Mutating an antibody Fv against TonB

The target is the energy transducer TonB from Parashewanella hymeniacidonis.

Target sequence: MPINAAGKFNQYWITEKDQQNTILTLKQRNLLQKHSVKVVATYLVDSNGNVYDVKITESNGEGLFAEKVKLSLQRRVYKPAKTNPNRQPVYNRSQAEFAINKK

Starting Fv, numbered sequentially along each chain: VH: EVQLVESGGGVVQPGGSLRLSCVASGFTFSNSGMNWVRQAPGKGLEWVAFVLGNNGFDYYAESVRGRFTISRDDSKNTVFLQMDSLRPEDTAIYYCAKTRFPKFFFFDNIPLDHWGQGTLVTVSS VL: QSALTQPASVSGSPGQSITISCTGTSSDIGGYNDVSWYRQHPGEAPKAIIFDDSRRLSGISNRFSGSKFGNTASLTISGLQAEDEADYYCAAYLGFGRWLFGGGTKVTVL

The two are predicted to dock like this:
Amino acid sequence: MPINAAGKFNQYWITEKDQQNTILTLKQRNLLQKHSVKVVATYLVDSNGNVYDVKITESNGEGLFAEKVKLSLQRRVYKPAKTNPNRQPVYNRSQAEFAINKK
Amino acid sequence: EVQLVESGGGVVQPGGSLRLSCVASGFTFSNSGMNWVRQAPGKGLEWVAFVLGNNGFDYYAESVRGRFTISRDDSKNTVFLQMDSLRPEDTAIYYCAKTRFPKFFFFDNIPLDHWGQGTLVTVSS
Amino acid sequence: QSALTQPASVSGSPGQSITISCTGTSSDIGGYNDVSWYRQHPGEAPKAIIFDDSRRLSGISNRFSGSKFGNTASLTISGLQAEDEADYYCAAYLGFGRWLFGGGTKVTVL
Repeated sequence: MPINAAGKFNQYWITEKDQQNTILTLKQRNLLQKHSVKVVATYLVDSNGNVYDVKITESNGEGLFAEKVKLSLQRRVYKPAKTNPNRQPVYNRSQAEFAINKK
Repeated sequence: EVQLVESGGGVVQPGGSLRLSCVASGFTFSNSGMNWVRQAPGKGLEWVAFVLGNNGFDYYAESVRGRFTISRDDSKNTVFLQMDSLRPEDTAIYYCAKTRFPKFFFFDNIPLDHWGQGTLVTVSS
Repeated sequence: QSALTQPASVSGSPGQSITISCTGTSSDIGGYNDVSWYRQHPGEAPKAIIFDDSRRLSGISNRFSGSKFGNTASLTISGLQAEDEADYYCAAYLGFGRWLFGGGTKVTVL
């Protein structure tokens, strides 16, 4: 029943709650001093706006950021967009980026 | 009310230097990424530089890399653009603009949501 | 300026709908990068109207809508009004604070 919402996610679901943990471990901070990190994940938004089935599909973070991305997405809550009165479940793809100030 | 006020524009000769300032108010400055965006007369918008608050990287458009330096003083709610080795093609109105999320970005929520009035830089021989 | 491709101008009569295209590549718009739209009235600073491909900023009329398909983003203005006469810019977020703007489109209300 879920459909792939690539490029059209905001026609189905709108972010209602998005609290991200910004605390970094020493290993994470040390890696970010070498290069920035991008993590791409896919996930399901169910008919209640909750996130499931989070999978990391790309990362240059040496596995150090996978749990943080998964937990951040799992804590998100979505509400249906006006164009989604039937609460259609969808798969989405998002990317998270991590960087620190070197100045 | 969010306000961004640029200053420091003026007329300089090619090869000269100029330092722009942008003073911010009405929001928690350290939680915002700060940008410079320019607009040459009669032309479109061109992103110039970005600096992340507190812990972030600075980034530059290729056209200004090595000549321009963005910096910020979070204690004064001020972002700067040091422009060296100026060229006639740098002539533009320079806008200060802000984004959210100074430490991390998730792609799906990062507009340039507030802009200053701009300051004019003219580089003429 | 090297830029996302927008038409130089688009015109319409009051009450009509117009659409502004913004075409890029798989490295920007097509790479799942978020698209924002900015309106600039003559002599004024730009103002954000759409972000995250299709979300309106607070206070922006529901006559403005954004969409994206493949390498092309679109801004549609329905019920065209005189105050919509302005320059419009798309921008793709390239990550890590970087933006790539379109060349701009002048909208004229006839």

All structures and outcomes here are computed rather than measured, and may not reflect real binding.

1. VH Phe105 grazes target Ala96 and Glu97, while VL Phe96 packs on target Ser36, Val37 and Glu97, with a backbone hydrogen bond to Glu97. Is the variant with VH F105N and VL F96R a stronger binder? Prediction: no, far weaker than its parent, the starting design. No reliable pose emerges. Losing hydrophobic packing is a plausible cause, though neither mutation can be singled out.

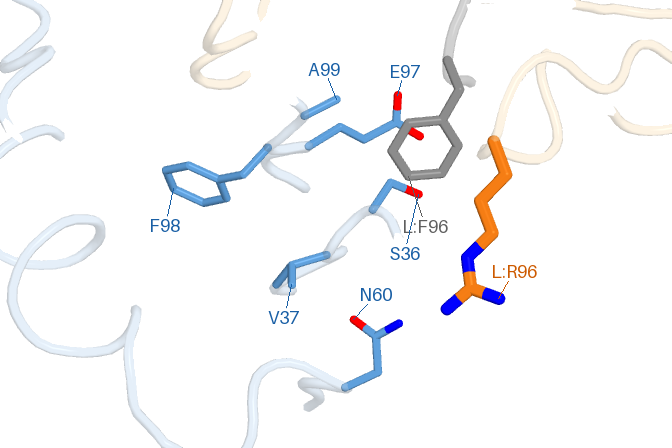
VL F96R near target Ser36, Val37 and Glu97, with the old side chain gray, the new one orange and target residues blue. Throughout, dashed lines are the polar contacts of just the one model drawn; the text goes by what most predictions agree on, which may be fewer bonds.

2. Does VH F105L alone, replacing that lightly touching ring, give TonB a stronger partner? Prediction: no, an equivalent one, so the parent stays. Leu105 packs on target Gln20, suggesting that another hydrophobic side chain can stand in here.

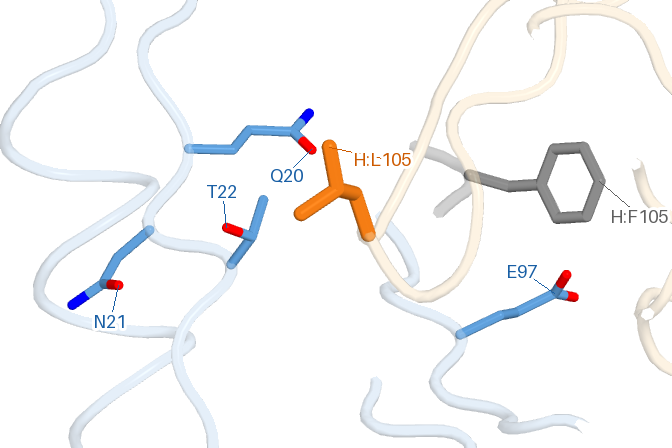
VH F105L near target Gln20 and Glu97, with the parent overlaid on the new pose.

3. VH Phe106 brushes target Gln20, Gln95 and Ala96, and VH Phe107 brushes Gln95. Are F106W and F107Y together likely to hurt the interaction? Prediction: no, they should help, and this variant becomes the parent. The pose shifts, and Trp106 packs on target Gln20 and Ala96, while Tyr107 lightly touches Gln95, Ala96 and Glu97. The larger aromatics may fill the space better, but their contributions cannot be separated.

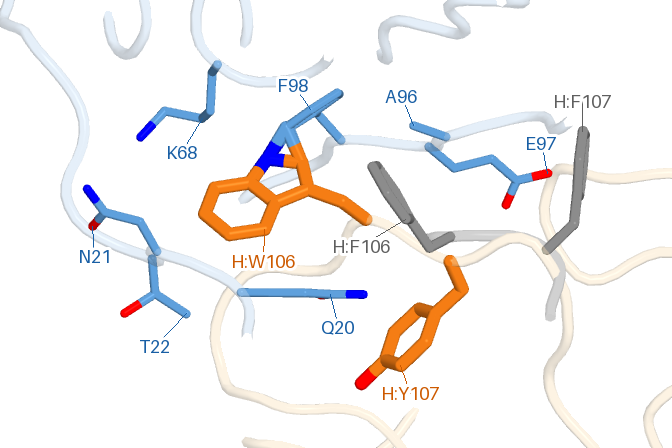
VH F106W and F107Y near target Gln20, Ala96 and Glu97, with the parent overlaid on the new pose.

4. VH Asp108 forms a salt bridge with target Arg76 and a hydrogen bond with Ser94, and lies near Asp18. Does D108N hurt binding? Prediction: no, it helps, and is carried forward. Asn108 makes no lasting target contact. VH Phe101 gains packing on target Ala99, and VH Tyr59 loses its hydrogen bond to Ser36. Relieving repulsion from target Asp18 may be worth more than the salt bridge.

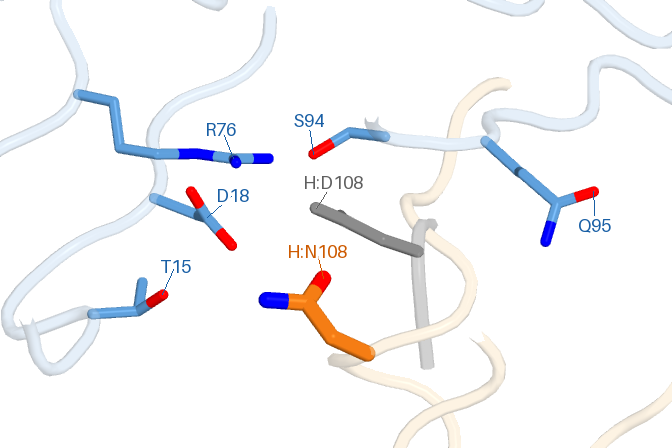
VH D108N near target Asp18, Arg76 and Ser94.

5. VH Tyr59 now just skims target Ser36, and VH Phe101 rests on Ala99. Where does the Y59L plus F101I variant stand in binding TonB? Prediction: behind the parent, so it is dropped. Neither new residue holds a contact, and the pose shifts. VH Lys103 loses target Ala99 and Ile100, and VH Phe104 moves from Gln20 to Thr22 and Leu24. One or both rings may help position the loops.

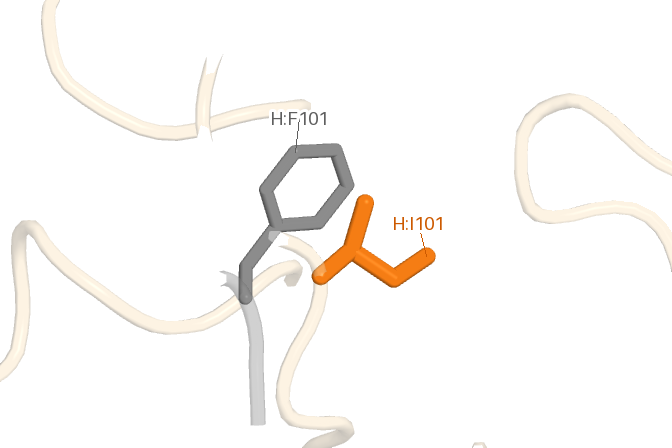
VH F101I, with the parent overlaid on the new pose and no target residue close enough to draw.

6. VH Phe104 packs on target Gln20, Ser72, Ala96 and Phe98, whereas VL Asp34 has no stable contact. Do VH F104P and VL D34I make a stronger binder? Prediction: no, a much weaker one, and both are discarded. In a shifted pose, Pro104 makes a backbone hydrogen bond with target Ala99, and Ile34 remains unengaged. Proline restricts the backbone and lacks the ring's reach, which could explain the loss, although D34I may contribute.

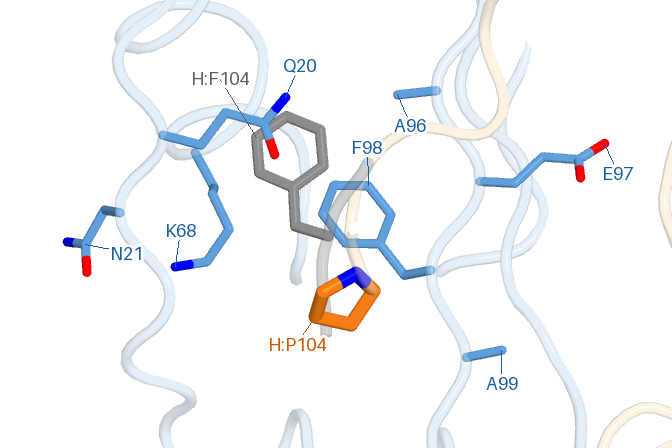
VH F104P near target Gln20, Ala96, Phe98 and Ala99.

7. VL Asp53 has only a glancing contact with target Asn10. Does D53S give TonB a stronger partner than the parent? Prediction: yes, a far stronger one, which becomes the new parent. Ser53 has no persistent contact, and VL Phe96 gains packing on target Val37. Shedding an unpaired charge might help, but the contacts do not explain so large a gain.

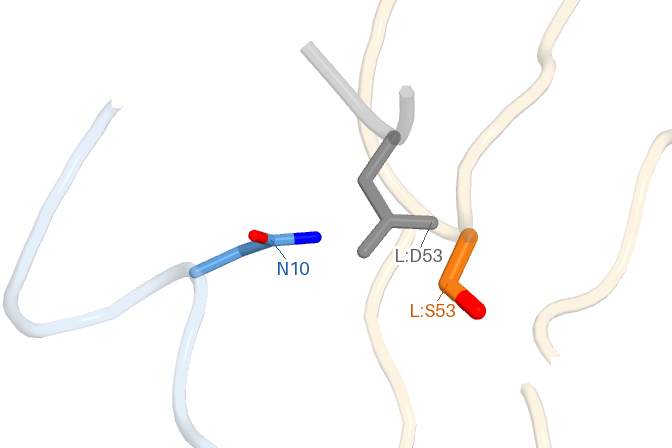
VL D53S beside target Asn10.

8. VH Lys103 packs on target Ile100 and shares a backbone hydrogen bond with Ala99, with its positive charge near Arg29. Is K103S likely to hurt the interaction? Prediction: no, it probably stays the same, and the parent is retained. Ser103 keeps the bond to target Ala99 and adds one to the Thr22 backbone, but gives up Ile100. The new bond and reduced repulsion may merely offset the lost packing.

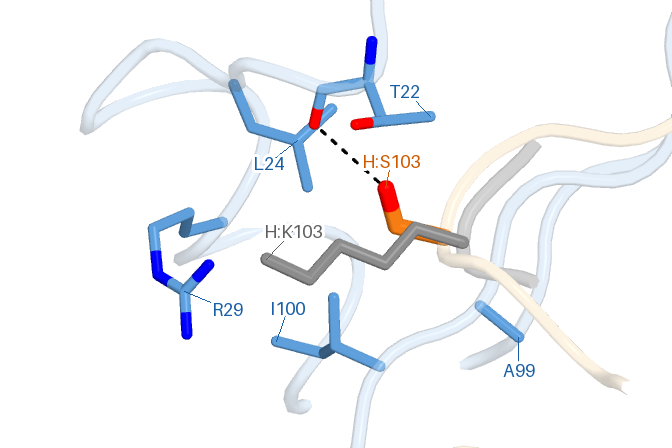
VH K103S near target Thr22, Arg29, Ala99 and Ile100.

9. VH Ser30 barely reaches target Asn101, and VL Asp52 barely reaches Asn10. Do VH S30G and VL D52A hurt binding? Prediction: no, it is essentially unchanged, and neither is kept. Gly30 still grazes target Asn101, Ala52 loses touch, and VL Tyr32 gains packing on target Asn92. Both original side chains appear to contribute little in this parent.

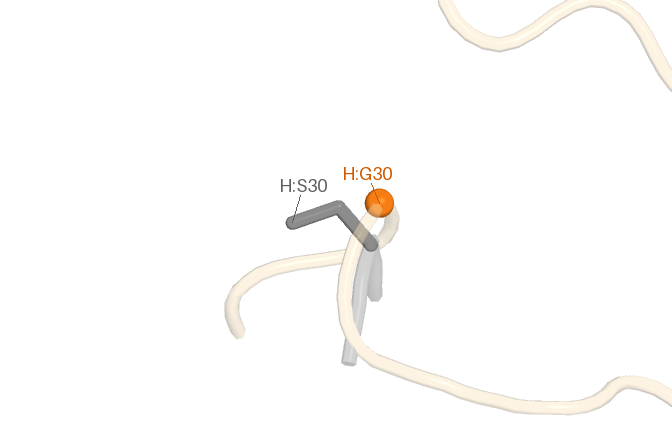
VH S30G, with no target residue close enough to draw.

10. VH Lys103 still lies by target Arg29, Ala99 and Ile100, and VL Ser54 brushes Asn10. Where do VH K103I and VL S54N place the variant? Prediction: ahead of the parent, and both are carried forward. Ile103 keeps the backbone bond and packs on target Thr22, Leu24 and Ile100, while Asn54 packs on Asn10. VH Phe104 also reaches target Val69, and backbone bonds form to Asn101 and Gly7. Unlike serine, isoleucine removes the charge while adding hydrophobic packing, a plausible advantage, though S54N may share the credit.

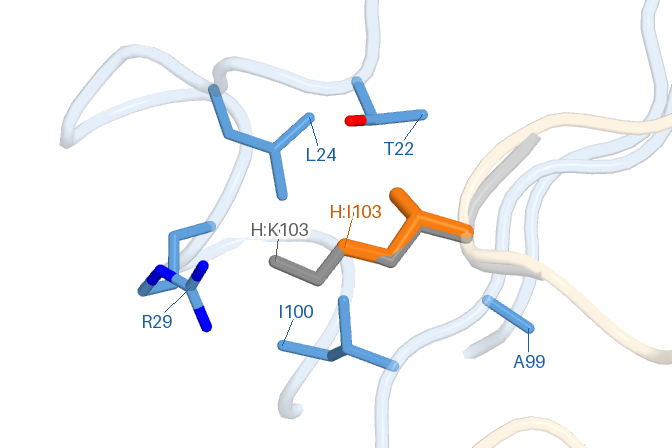
VH K103I near target Thr22, Leu24, Arg29 and Ile100.

11. VH Tyr107 now packs on target Lys38, Gln95, Ala96 and Glu97, hydrogen-bonding to Glu97 and, backbone to backbone, to Gln95. Is the Y107N variant a stronger binder? Prediction: no, far weaker, so tyrosine stays. Asn107 retains only target Gln95, and VH Phe57 and VL Phe96 lose Lys34 and Val37, respectively. Since the backbone bond survives, the loss probably reflects the missing ring and its hydroxyl.

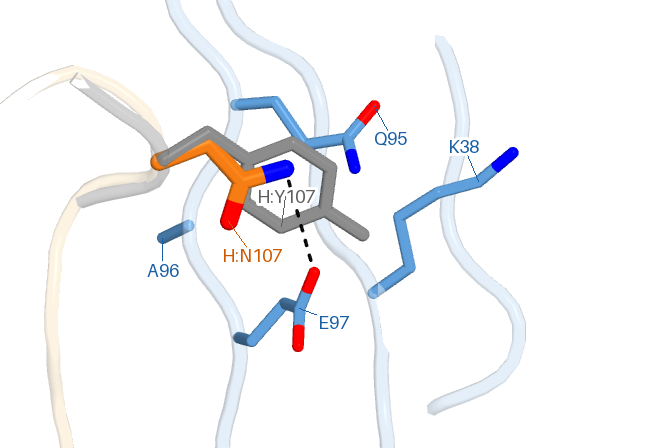
VH Y107N near target Lys38, Gln95, Ala96 and Glu97.

12. VH Phe57 lies against target Lys34, His35 and Lys102, and VH Phe104 against Gln20, Lys68, Val69, Ser72, Ala96 and Phe98. Do F57W and F104S give TonB a stronger partner? Prediction: no, a much weaker one, and both are dropped. Trp57 preserves its packing and adds a hydrogen bond to the target Ile100 backbone, but Ser104 keeps only Phe98. As in variant 6, losing the ring at 104 is the likelier cause, though it is not isolated.

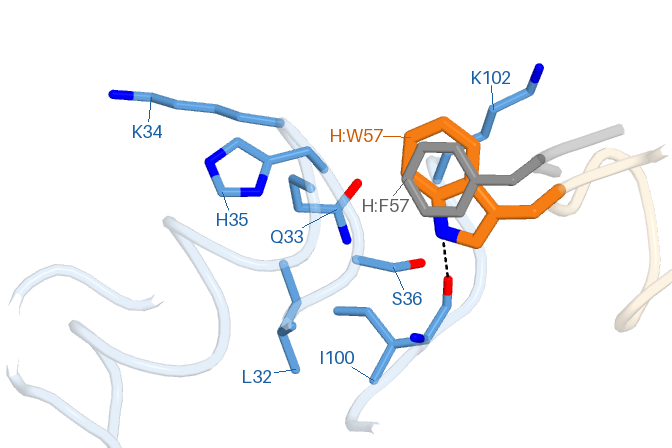
VH F57W near target Lys34, His35, Ile100 and Lys102.

13. VL Tyr32 packs on target Arg93, and VL Asn54 on Asn10. Are Y32Q and N54Y likely to hurt the interaction? Prediction: no, it should stay about the same, and the parent remains. Gln32 hydrogen-bonds to target Arg93, and Tyr54 packs on Asn10 and Ile14, while the backbone bonds from VH Gly53 to Asn101 and VL Gly31 to Gly7 disappear. Gains and losses may cancel.

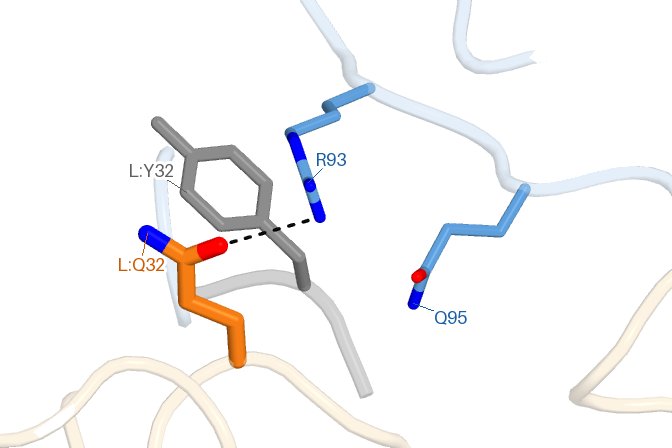
VL Y32Q near target Arg93 and Gln95.

14. VH Trp106 packs among target Gln20, Val69, Leu73, Arg76, Ser94, Gln95 and Ala96, and VL Asp52 now has a backbone hydrogen bond to Asn10. Do VH W106T and VL D52N hurt binding? Prediction: yes, severely, so neither is kept. Both new residues only skim TonB, the pose shifts, and VH Phe105 moves onto target Ser72, Ala96 and Phe98. Threonine is probably too small to replace the indole. Position 52 tolerated alanine in an earlier parent, which also points toward W106T.

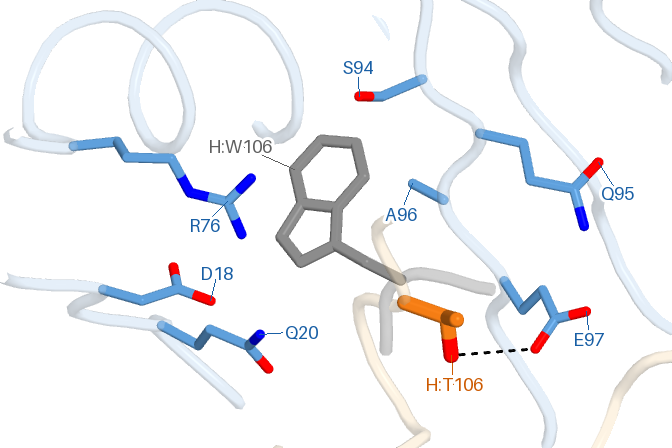
VH W106T near target Gln20, Arg76, Gln95 and Ala96.

15. VH Phe101 rests on target Ala99, and VL Tyr32 on Arg93. Where does the variant with VH F101Y and VL Y32W stand? Prediction: level with the parent, which is retained. Both new rings keep that packing, and Tyr101 adds a hydrogen bond to target Glu97. An exposed hydrogen bond competes with water, which may be why it brings no evident gain.

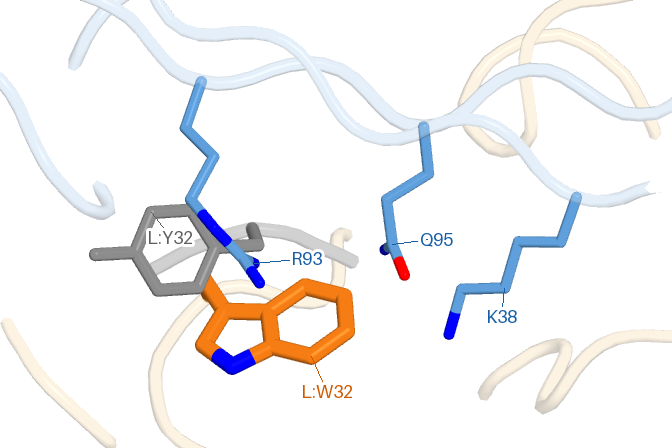
VL Y32W near target Lys38, Arg93 and Gln95.

16. VH Phe57 packs on target Lys34, His35 and Lys102, and VL Asn33 hydrogen-bonds to Gln95. Do VH F57L and VL N33F make a stronger binder? Prediction: no, a weaker one, and the parent stays. Leu57 only grazes target Ser36, while Phe33 packs on Gln95 without the hydrogen bond. VH Tyr107 also loses target Lys38, and VL Tyr93 its packing on Glu97. Either the lost aromatic face or the lost polar pairing could be responsible.

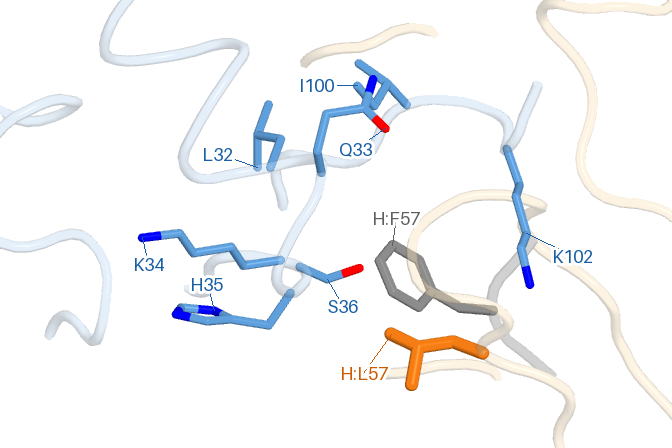
VH F57L near target Lys34, His35, Ser36 and Lys102.

The best design is variant 10, carrying VH K103I, F106W, F107Y and D108N with VL D53S and S54N. It has a confidently modelled interface and is predicted to bind far better than the start.

Final sequence: VH: EVQLVESGGGVVQPGGSLRLSCVASGFTFSNSGMNWVRQAPGKGLEWVAFVLGNNGFDYYAESVRGRFTISRDDSKNTVFLQMDSLRPEDTAIYYCAKTRFPIFFWYNNIPLDHWGQGTLVTVSS VL: QSALTQPASVSGSPGQSITISCTGTSSDIGGYNDVSWYRQHPGEAPKAIIFDSNRRLSGISNRFSGSKFGNTASLTISGLQAEDEADYYCAAYLGFGRWLFGGGTKVTVL

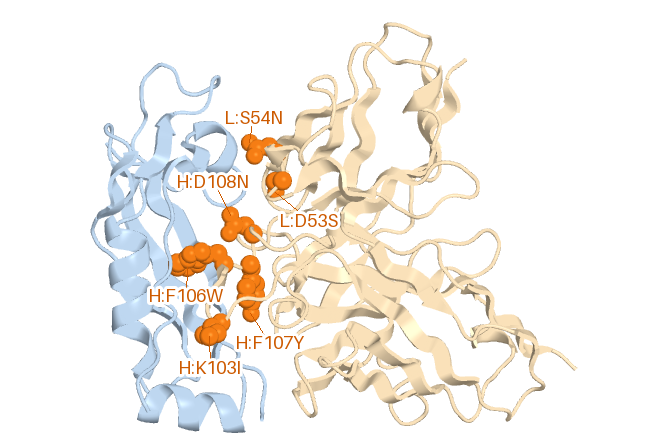
The final complex, with TonB pale blue, the Fv pale orange and side chains that differ from the start as orange spheres.

What does TonB want from a binder? The predictions favor a CDR-H3 that pairs with the target backbone at Gln95, Glu97 and Ala99 and covers the nearby surface with large side chains. VH Tyr107, packing on the target strand and bonding to Glu97, has the most direct support. Results from paired mutations also favor big aromatics at VH 104 and 106, between that strand and the target helix bearing Val69, and a hydrophobic residue at VH 103 by target Leu24 and Ile100.

Around this core, the models favor keeping rings at VH 57, VH 101, VL 93 and VL 96, and a hydrogen-bonding side chain at VL 33 for target Gln95, though none was tested alone. VH 105 and VL 32 appear more tolerant. Neutral residues are expected to outperform aspartate at VH 108 and VL 53. Above all, the predictions argue against shrinking VH 104, 106 or 107, or counting on an extra hydrogen bond to repay lost aromatic packing.